The target was the ribosome hibernation promotion factor from Spirochaetota.

Target sequence: MTVRGIRYNPSDETREFLDKKLQKLQFAEGYLHDLDIVMTRETEGQGFHLDAKLHFSWGTIKMVSYDCYELYEGIELLTDKIEATARKEKSKIKEH

Starting nanobody, numbered sequentially along the chain: EVQLVESGGGLVQAGGSLRLSCVASGIGIKFAIMAWYRQPPGNERDWVATIGFATIDYADSVKGRFTVSRDNAKNTLYLQMNSLEPEDTATYYCWDYLNKIWGQGTLVTVSS

Folding the sequences together gives this model.
């Protein structure tokens, strides 16, 4: 479980926003073993590259990412993608 | 159903230490925003500390003395209380932000 920045140090406000959005993952507590988030400020402009590494209890690792200009919009969309990925991976386990 | 159960309260001398525990069931705490509150006798509940995935924050009155933490494997939230003062006497509650659920509380009494 980590949150870190590359060329960016997330503010307290940004961390609070991320925390609030990640609460929707409580449904996956039993099988989303680990989550690592990296927020990379692009070398030019105001853009960000957001990465998430999802580690499932059955050993599968999934990477999701999102490019954005508005950080808070990017965080919201990244967390939506994390949620969707977790639900999809759980469905695969039920099917074999 | 979601339940929070606090423990670890008791009588302690001023300057002493206690560790409170809050065991969650029916919900995981790994992605939760959790908090400690306390209610001094005859007073309202006061915020003590908050912990989330990416944040930890403390009330000014407890900074440097109290530490909030969690053990995801045990689904347990902790409050380590050091350098206790008589003013820390209260019933301590844990709280889950999303579900708006309180525990039953654990009484801490700090004597001089």

All structures and outcomes here were computed, and no statement about binding has experimental support.

Gly28Phe produced much weaker predicted binding. In CDR1 of the starting design, the first template, this glycine only grazed the target's Gln26 and Glu29. The variant could not be docked reliably, so one can only infer that the loop needed glycine's small size or flexibility.

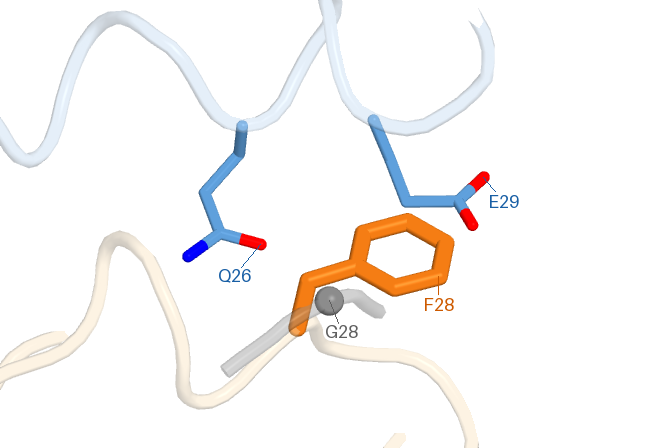
Gly28Phe near the target's Gln26 and Glu29, with the old side chain gray, the new one orange and target residues blue. Dashes in these pictures mark polar contacts in a single prediction; the text counts only contacts that most of the models share.

The Lys30Arg + Phe31Tyr + Phe53Leu variant lost predicted strength against the template. Arg30 formed a salt bridge with the target's Glu29 but gave up lysine's hydrogen bond to the target's Leu32 backbone, which Tyr31 now bonded instead. Tyr31 lost the target's Met1 and Leu35, while Leu53, in CDR2, lost Thr2, Val3, Leu22 and Leu35. Reduced hydrophobic packing may have outweighed the polar gains, though no single mutation could be blamed.

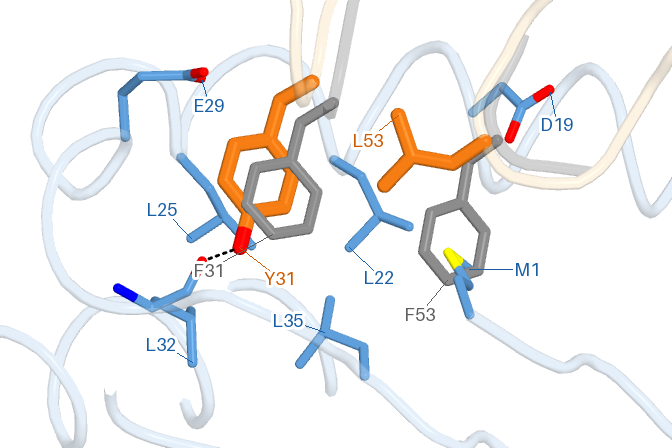
Phe31Tyr and Phe53Leu among the target's Met1, Leu22, Leu25, Leu32 and Leu35.

When Ile29Arg was applied to the binder, predicted binding went down. Isoleucine had just brushed the target's Glu29, and arginine stayed similarly peripheral. The binder's Lys30 gained a salt bridge to Glu29, while its Asp57 came near the target's like-charged Glu16. These mixed changes did not clearly explain the loss.

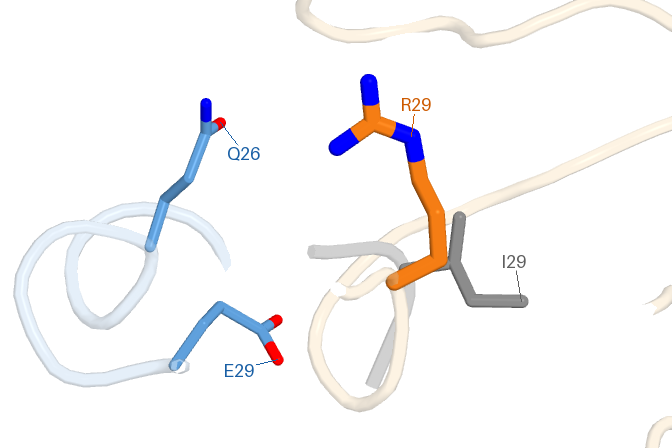
Ile29Arg beside the target's Gln26 and Glu29.

Phe31Thr resulted in far weaker modelled binding. The phenylalanine in CDR1 had nestled among the target's Met1, Leu25, Leu32 and Leu35, and the variant found no dependable placement. A short, polar threonine probably could not fill that hydrophobic patch.

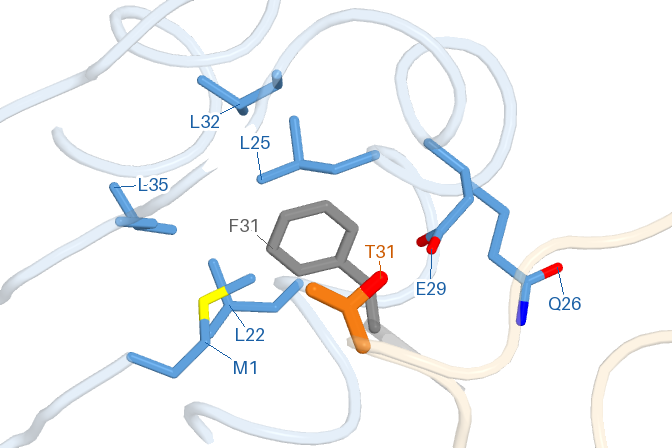
Phe31Thr laid onto the template's pose, near the target's Met1, Leu25, Leu32 and Leu35.

The interaction made by the Phe53Gly variant lost much of the template's predicted strength. The backbone hydrogen bond to the target's Asp19 survived, but the ring's contacts with Met1, Thr2, Val3, Leu22 and Leu35 vanished. The binder's Lys30 also left the target's Met1. The backbone bond apparently could not make up for the missing nonpolar surface.

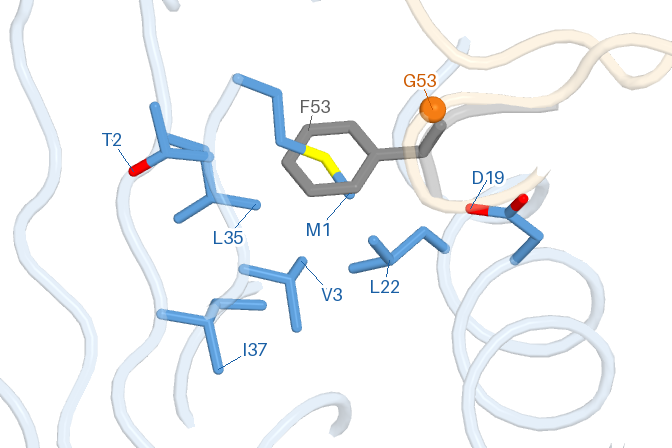
Phe53Gly with the target's Met1, Thr2, Val3, Asp19, Leu22 and Leu35.

With Thr55His, predicted binding went up, and this variant became the template. In CDR2, threonine had rested against the target's Arg15 and Glu16 and hydrogen-bonded to Asp19 through both side chain and backbone. Histidine kept the packing and the backbone bond and reached further along the helix to Asp12. The broader coverage seemed to outweigh both the lost side-chain bond and a new approach of the binder's Asp57 to the target's Glu16.

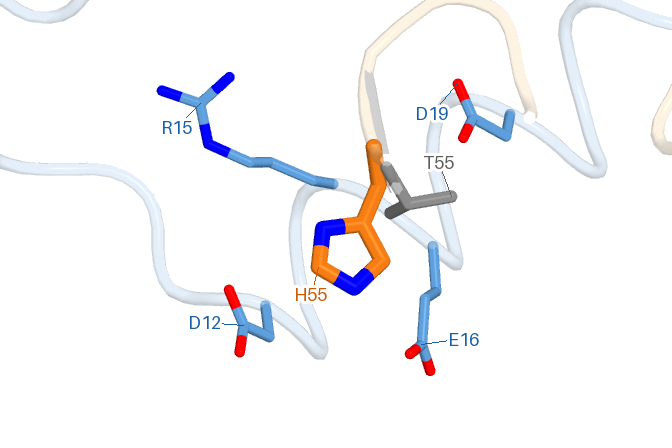
Thr55His along the target's Asp12, Arg15, Glu16 and Asp19.

Ala54Val produced weaker predicted binding. Alanine had touched the target's Val3 and Arg15, with backbone hydrogen bonds to Arg15 and Asp19. Valine added contact with the target's Met1 but lost the Arg15 bond. Meanwhile the binder's Lys30 and Phe31 came away from Met1, and its Phe53 from Val3. Valine's branching close to the backbone may have disturbed its neighbors for little return.

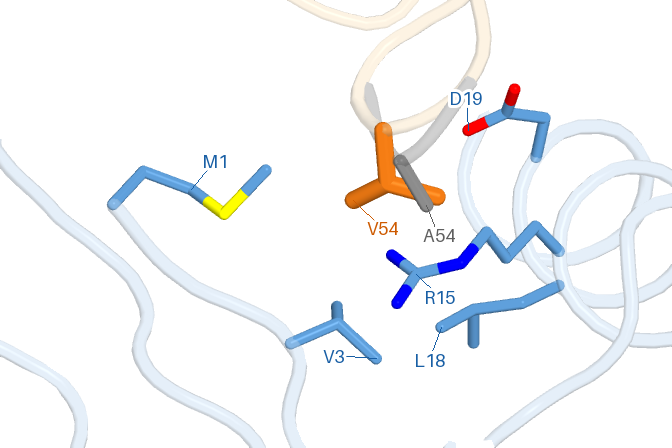
Ala54Val near the target's Met1, Val3, Arg15 and Asp19.

The Phe53Tyr + Asp57Ser + Asn99Arg variant gained predicted strength over the template and replaced it. Tyr53 lost the target's Val3 but retained Met1, Leu22 and Leu35, adding hydrogen bonds to Asp34 and the Leu35 backbone. Ser57 removed the negative charge near the target's Glu16. In CDR3, Arg99 hydrogen-bonded to the target's Gln26, where asparagine had made no lasting contact. The binder's Phe31 also gained the target's Leu22, while it and Lys30 left Met1. Each mutation was plausibly helpful, but their contributions could not be separated.

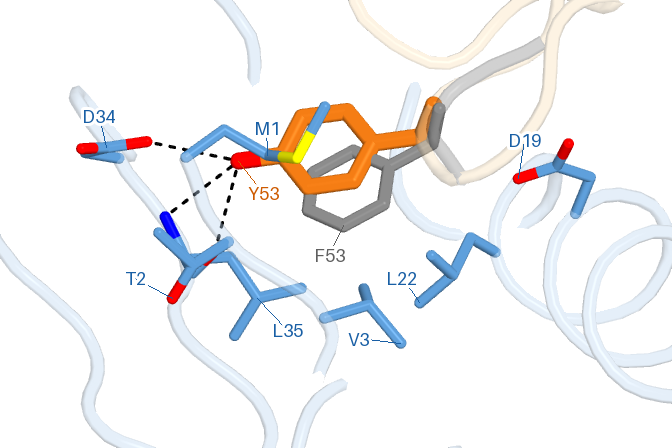
Phe53Tyr with the target's Met1, Leu22, Asp34 and Leu35.

When Ala32Tyr was introduced, predicted binding fell sharply. This CDR1 alanine had skimmed the target's Gln23, Gln26 and Glu29. Tyrosine pressed against Gln26 and Glu29, and small contacts appeared elsewhere, but the binder's Phe31 lost the target's Leu22 and its Arg99 lost the bond to Gln26. The large ring seemed to displace more useful interactions than it supplied.

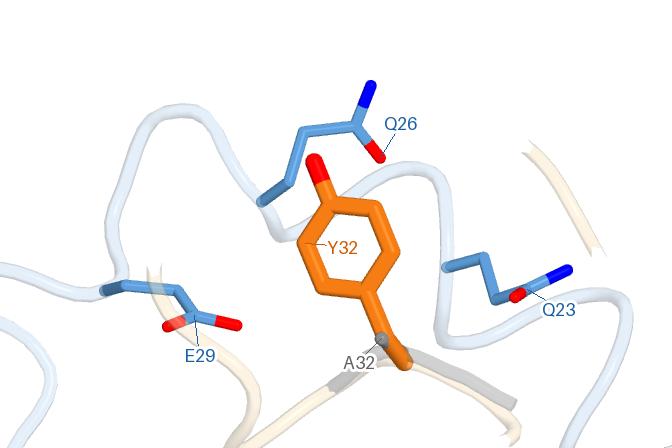
Ala32Tyr facing the target's Gln23, Gln26 and Glu29.

Gly28Asp gave much weaker predicted binding. Where glycine had made only glancing contact, aspartate lay against the target's Glu29 and hydrogen-bonded to the target's Gly30 backbone. However, the binder's Ile29 and Lys30 lost their backbone hydrogen bonds to Glu29. Together with the phenylalanine result, this suggested that a side chain at position 28 upset the shape of CDR1.

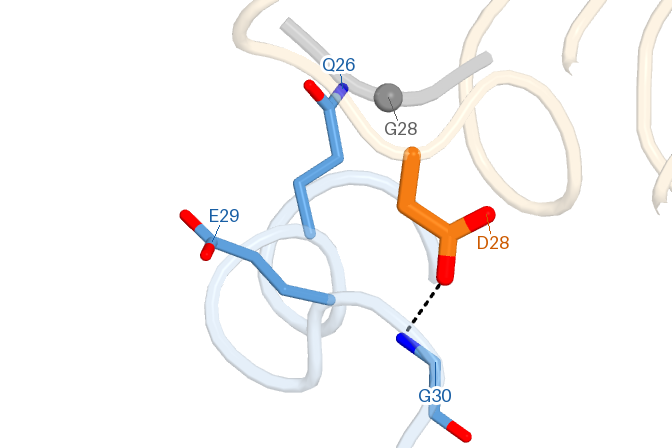
Gly28Asp beside the target's Gln26, Glu29 and Gly30.

The Lys30Asp variant lost a great deal of predicted strength against the template. Lysine had reached past the target's Glu29 to hydrogen-bond with the backbone of the target's Leu32 and His33. Aspartate kept the backbone bond to Glu29, but it was too short to replace the others and could not donate to carbonyls. It also set a negative charge beside Glu29, which probably added repulsion.

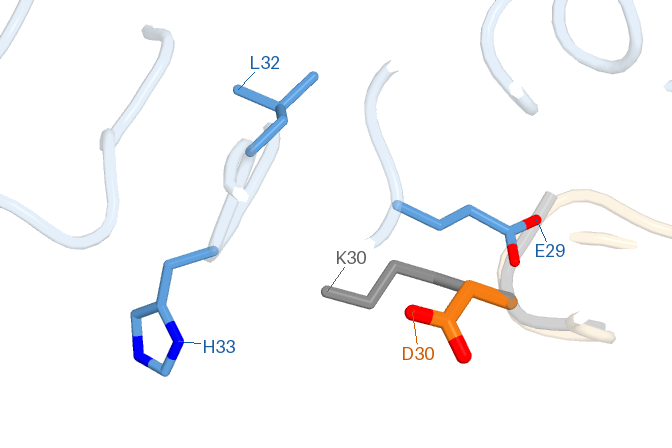
Lys30Asp with the target's Glu29, Leu32 and His33.

With Phe31Leu + Ala54Ser + Arg99Ile, predicted binding dropped steeply. Leu31 held on to the target's Leu25 and Glu29 but lost Leu22 and Leu32. Ser54 kept alanine's packing and added a side-chain hydrogen bond to the target's Asp19, while Ile99 gave up the bond to Gln26. Despite some new CDR1 contacts, the binder's Ile33 and Tyr53 also lost bonds to the target's Gln23 and Asp34, respectively. Poorer filling at position 31 was a plausible cause, but was not isolated.

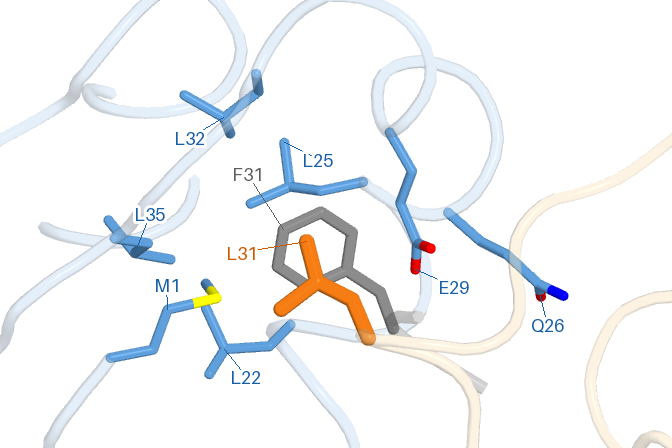
Phe31Leu among the target's Leu22, Leu25, Glu29 and Leu32.

Tyr53Lys produced far weaker predicted binding. Tyrosine had combined packing against the target's Met1, Leu22 and Leu35 with hydrogen bonds to the Asp34–Leu35 strand. No trustworthy arrangement emerged with lysine, whose flexible, charged side chain was presumably a poor substitute for a ring on this largely nonpolar surface.

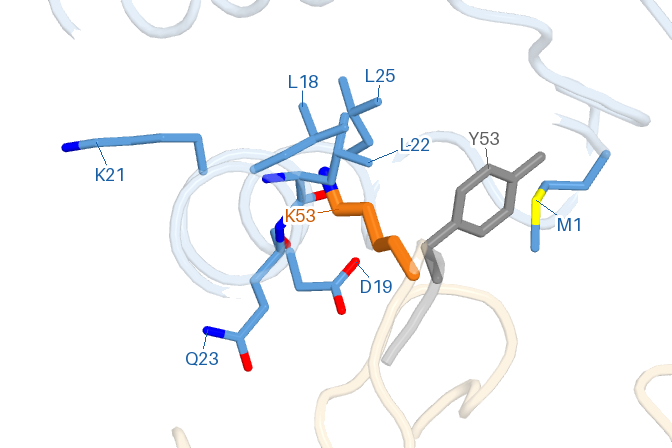
Tyr53Lys laid onto the template's pose, near the target's Met1, Asp19 and Leu22.

The Ala54Tyr variant gained predicted strength and became the new template. Tyrosine gave up alanine's contacts with the target's Arg15 but kept Val3 and the backbone bond to Asp19. It extended between helix and strands to meet the target's Met1, Thr2, Leu18, Leu22 and Ile37, and hydrogen-bonded to the backbone of Thr2 and Leu35. Valine's earlier loss was therefore unlikely to reflect size alone: a longer side chain with a polar tip could apparently use space that valine never reached.

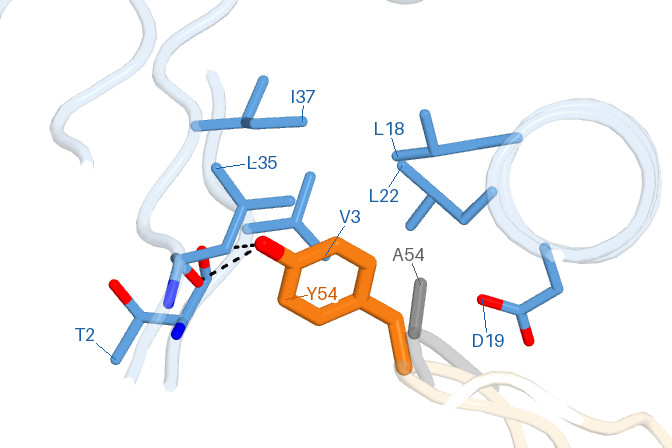
Ala54Tyr among the target's Thr2, Val3, Leu18, Leu22, Leu35 and Ile37.

When Phe31Val + Gly52Leu + Arg99Lys was applied, predicted binding went far down. In the template, Phe31 lay against the target's Leu22, Leu25, Glu29 and Leu32, Gly52 lightly met Asp19, and Arg99 bonded to Gln26. The variant's position on the target was too uncertain to read new contacts. Valine may have underfilled the hydrophobic patch, or leucine crowded the helix, but the effects could not be disentangled.

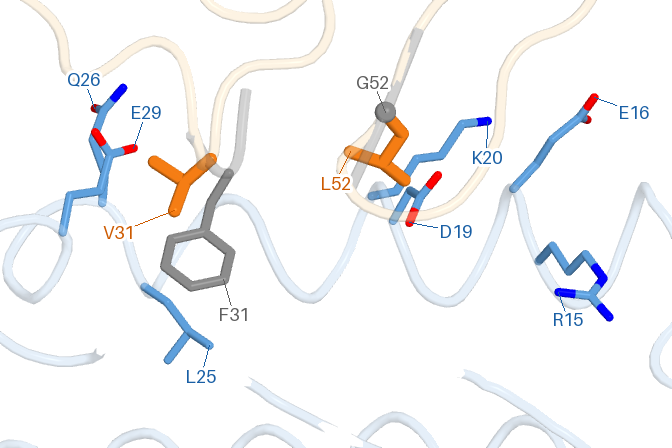
Phe31Val and Gly52Leu laid onto the template's pose, near the target's Asp19, Leu25 and Glu29.

His55Lys resulted in much weaker modelled binding. Like histidine, lysine lay along the target's Asp12, Arg15 and Glu16 and kept the backbone bond to Asp19, so the contacts did not explain the drop. Nearby acidic residues were evidently no guarantee that a positive charge would help.

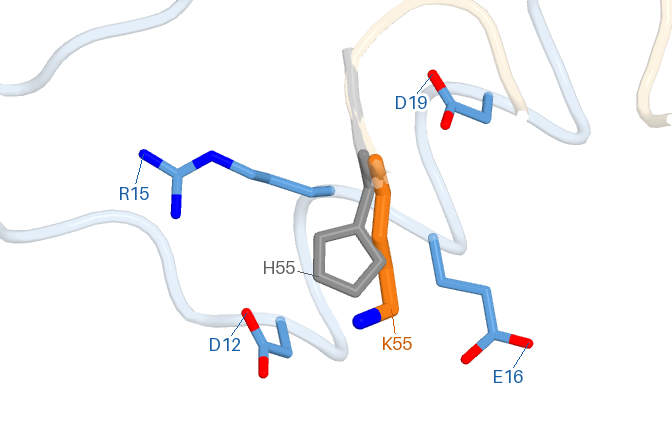
His55Lys along the target's Asp12, Arg15, Glu16 and Asp19.

The Phe31Tyr variant, this time with no accompanying mutations, lost much of the template's predicted strength. Tyrosine retained the target's Leu25, Glu29 and Leu32 and added a hydrogen bond to the Leu32 backbone, but lost Leu22. Accommodating the hydroxyl may have drawn the ring out of its best hydrophobic fit.

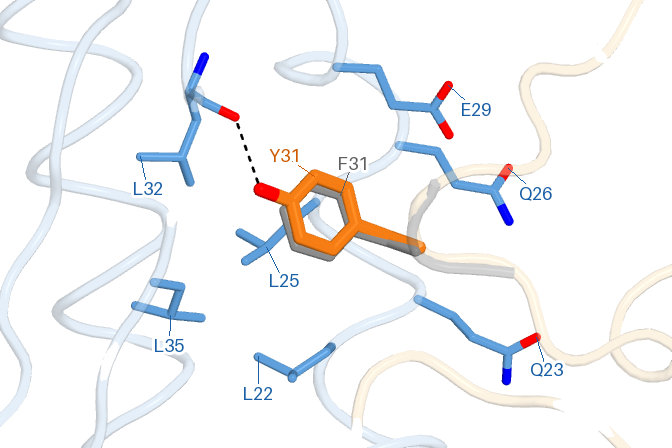
Phe31Tyr with the target's Leu22, Leu25, Glu29 and Leu32.

The best design overall carried Phe53Tyr + Ala54Tyr + Thr55His + Asp57Ser + Asn99Arg. It had a confidently modelled interface and was predicted to bind far better than the starting nanobody.

Final sequence: EVQLVESGGGLVQAGGSLRLSCVASGIGIKFAIMAWYRQPPGNERDWVATIGYYHISYADSVKGRFTVSRDNAKNTLYLQMNSLEPEDTATYYCWDYLRKIWGQGTLVTVSS

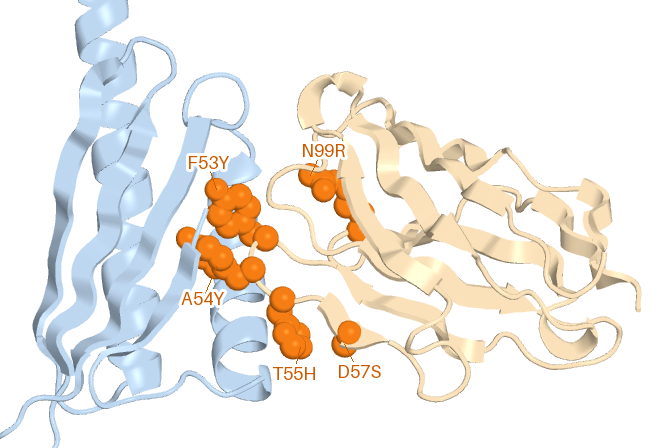
The final complex, with the target pale blue, the binder pale orange and side chains that differ from the start as orange spheres.

Taken together, the predictions favored aromatic side chains on the hydrophobic surface between the target's helix and strands. Binder position 31 did best as phenylalanine, against the target's Leu22, Leu25 and Leu32. Position 53 called for an aromatic ring and position 54 for tyrosine, and tyrosines at both could pack while hydrogen-bonding to the target's strands. Around this core, the models favored histidine at 55 along the target's Asp12, Arg15 and Glu16, lysine at 30 reaching the target's Leu32–His33 backbone, and intact backbone bonds from CDR1 to Glu29 and from CDR2 to Asp19. A neutral residue at 57 and arginine at 99 were supported only as part of a combination.

The predictions argued against replacing the binder's Gly28, adding bulk at 32, or placing arginine at 29, an acid at 30, valine at 54 or lysine at 55. They also disfavored shrinking the ring at 31 or 53, adding a hydroxyl at 31 and putting a charge at 53. New hydrogen bonds tended to accompany better predicted binding only when the hydrophobic core and existing loop contacts were largely preserved.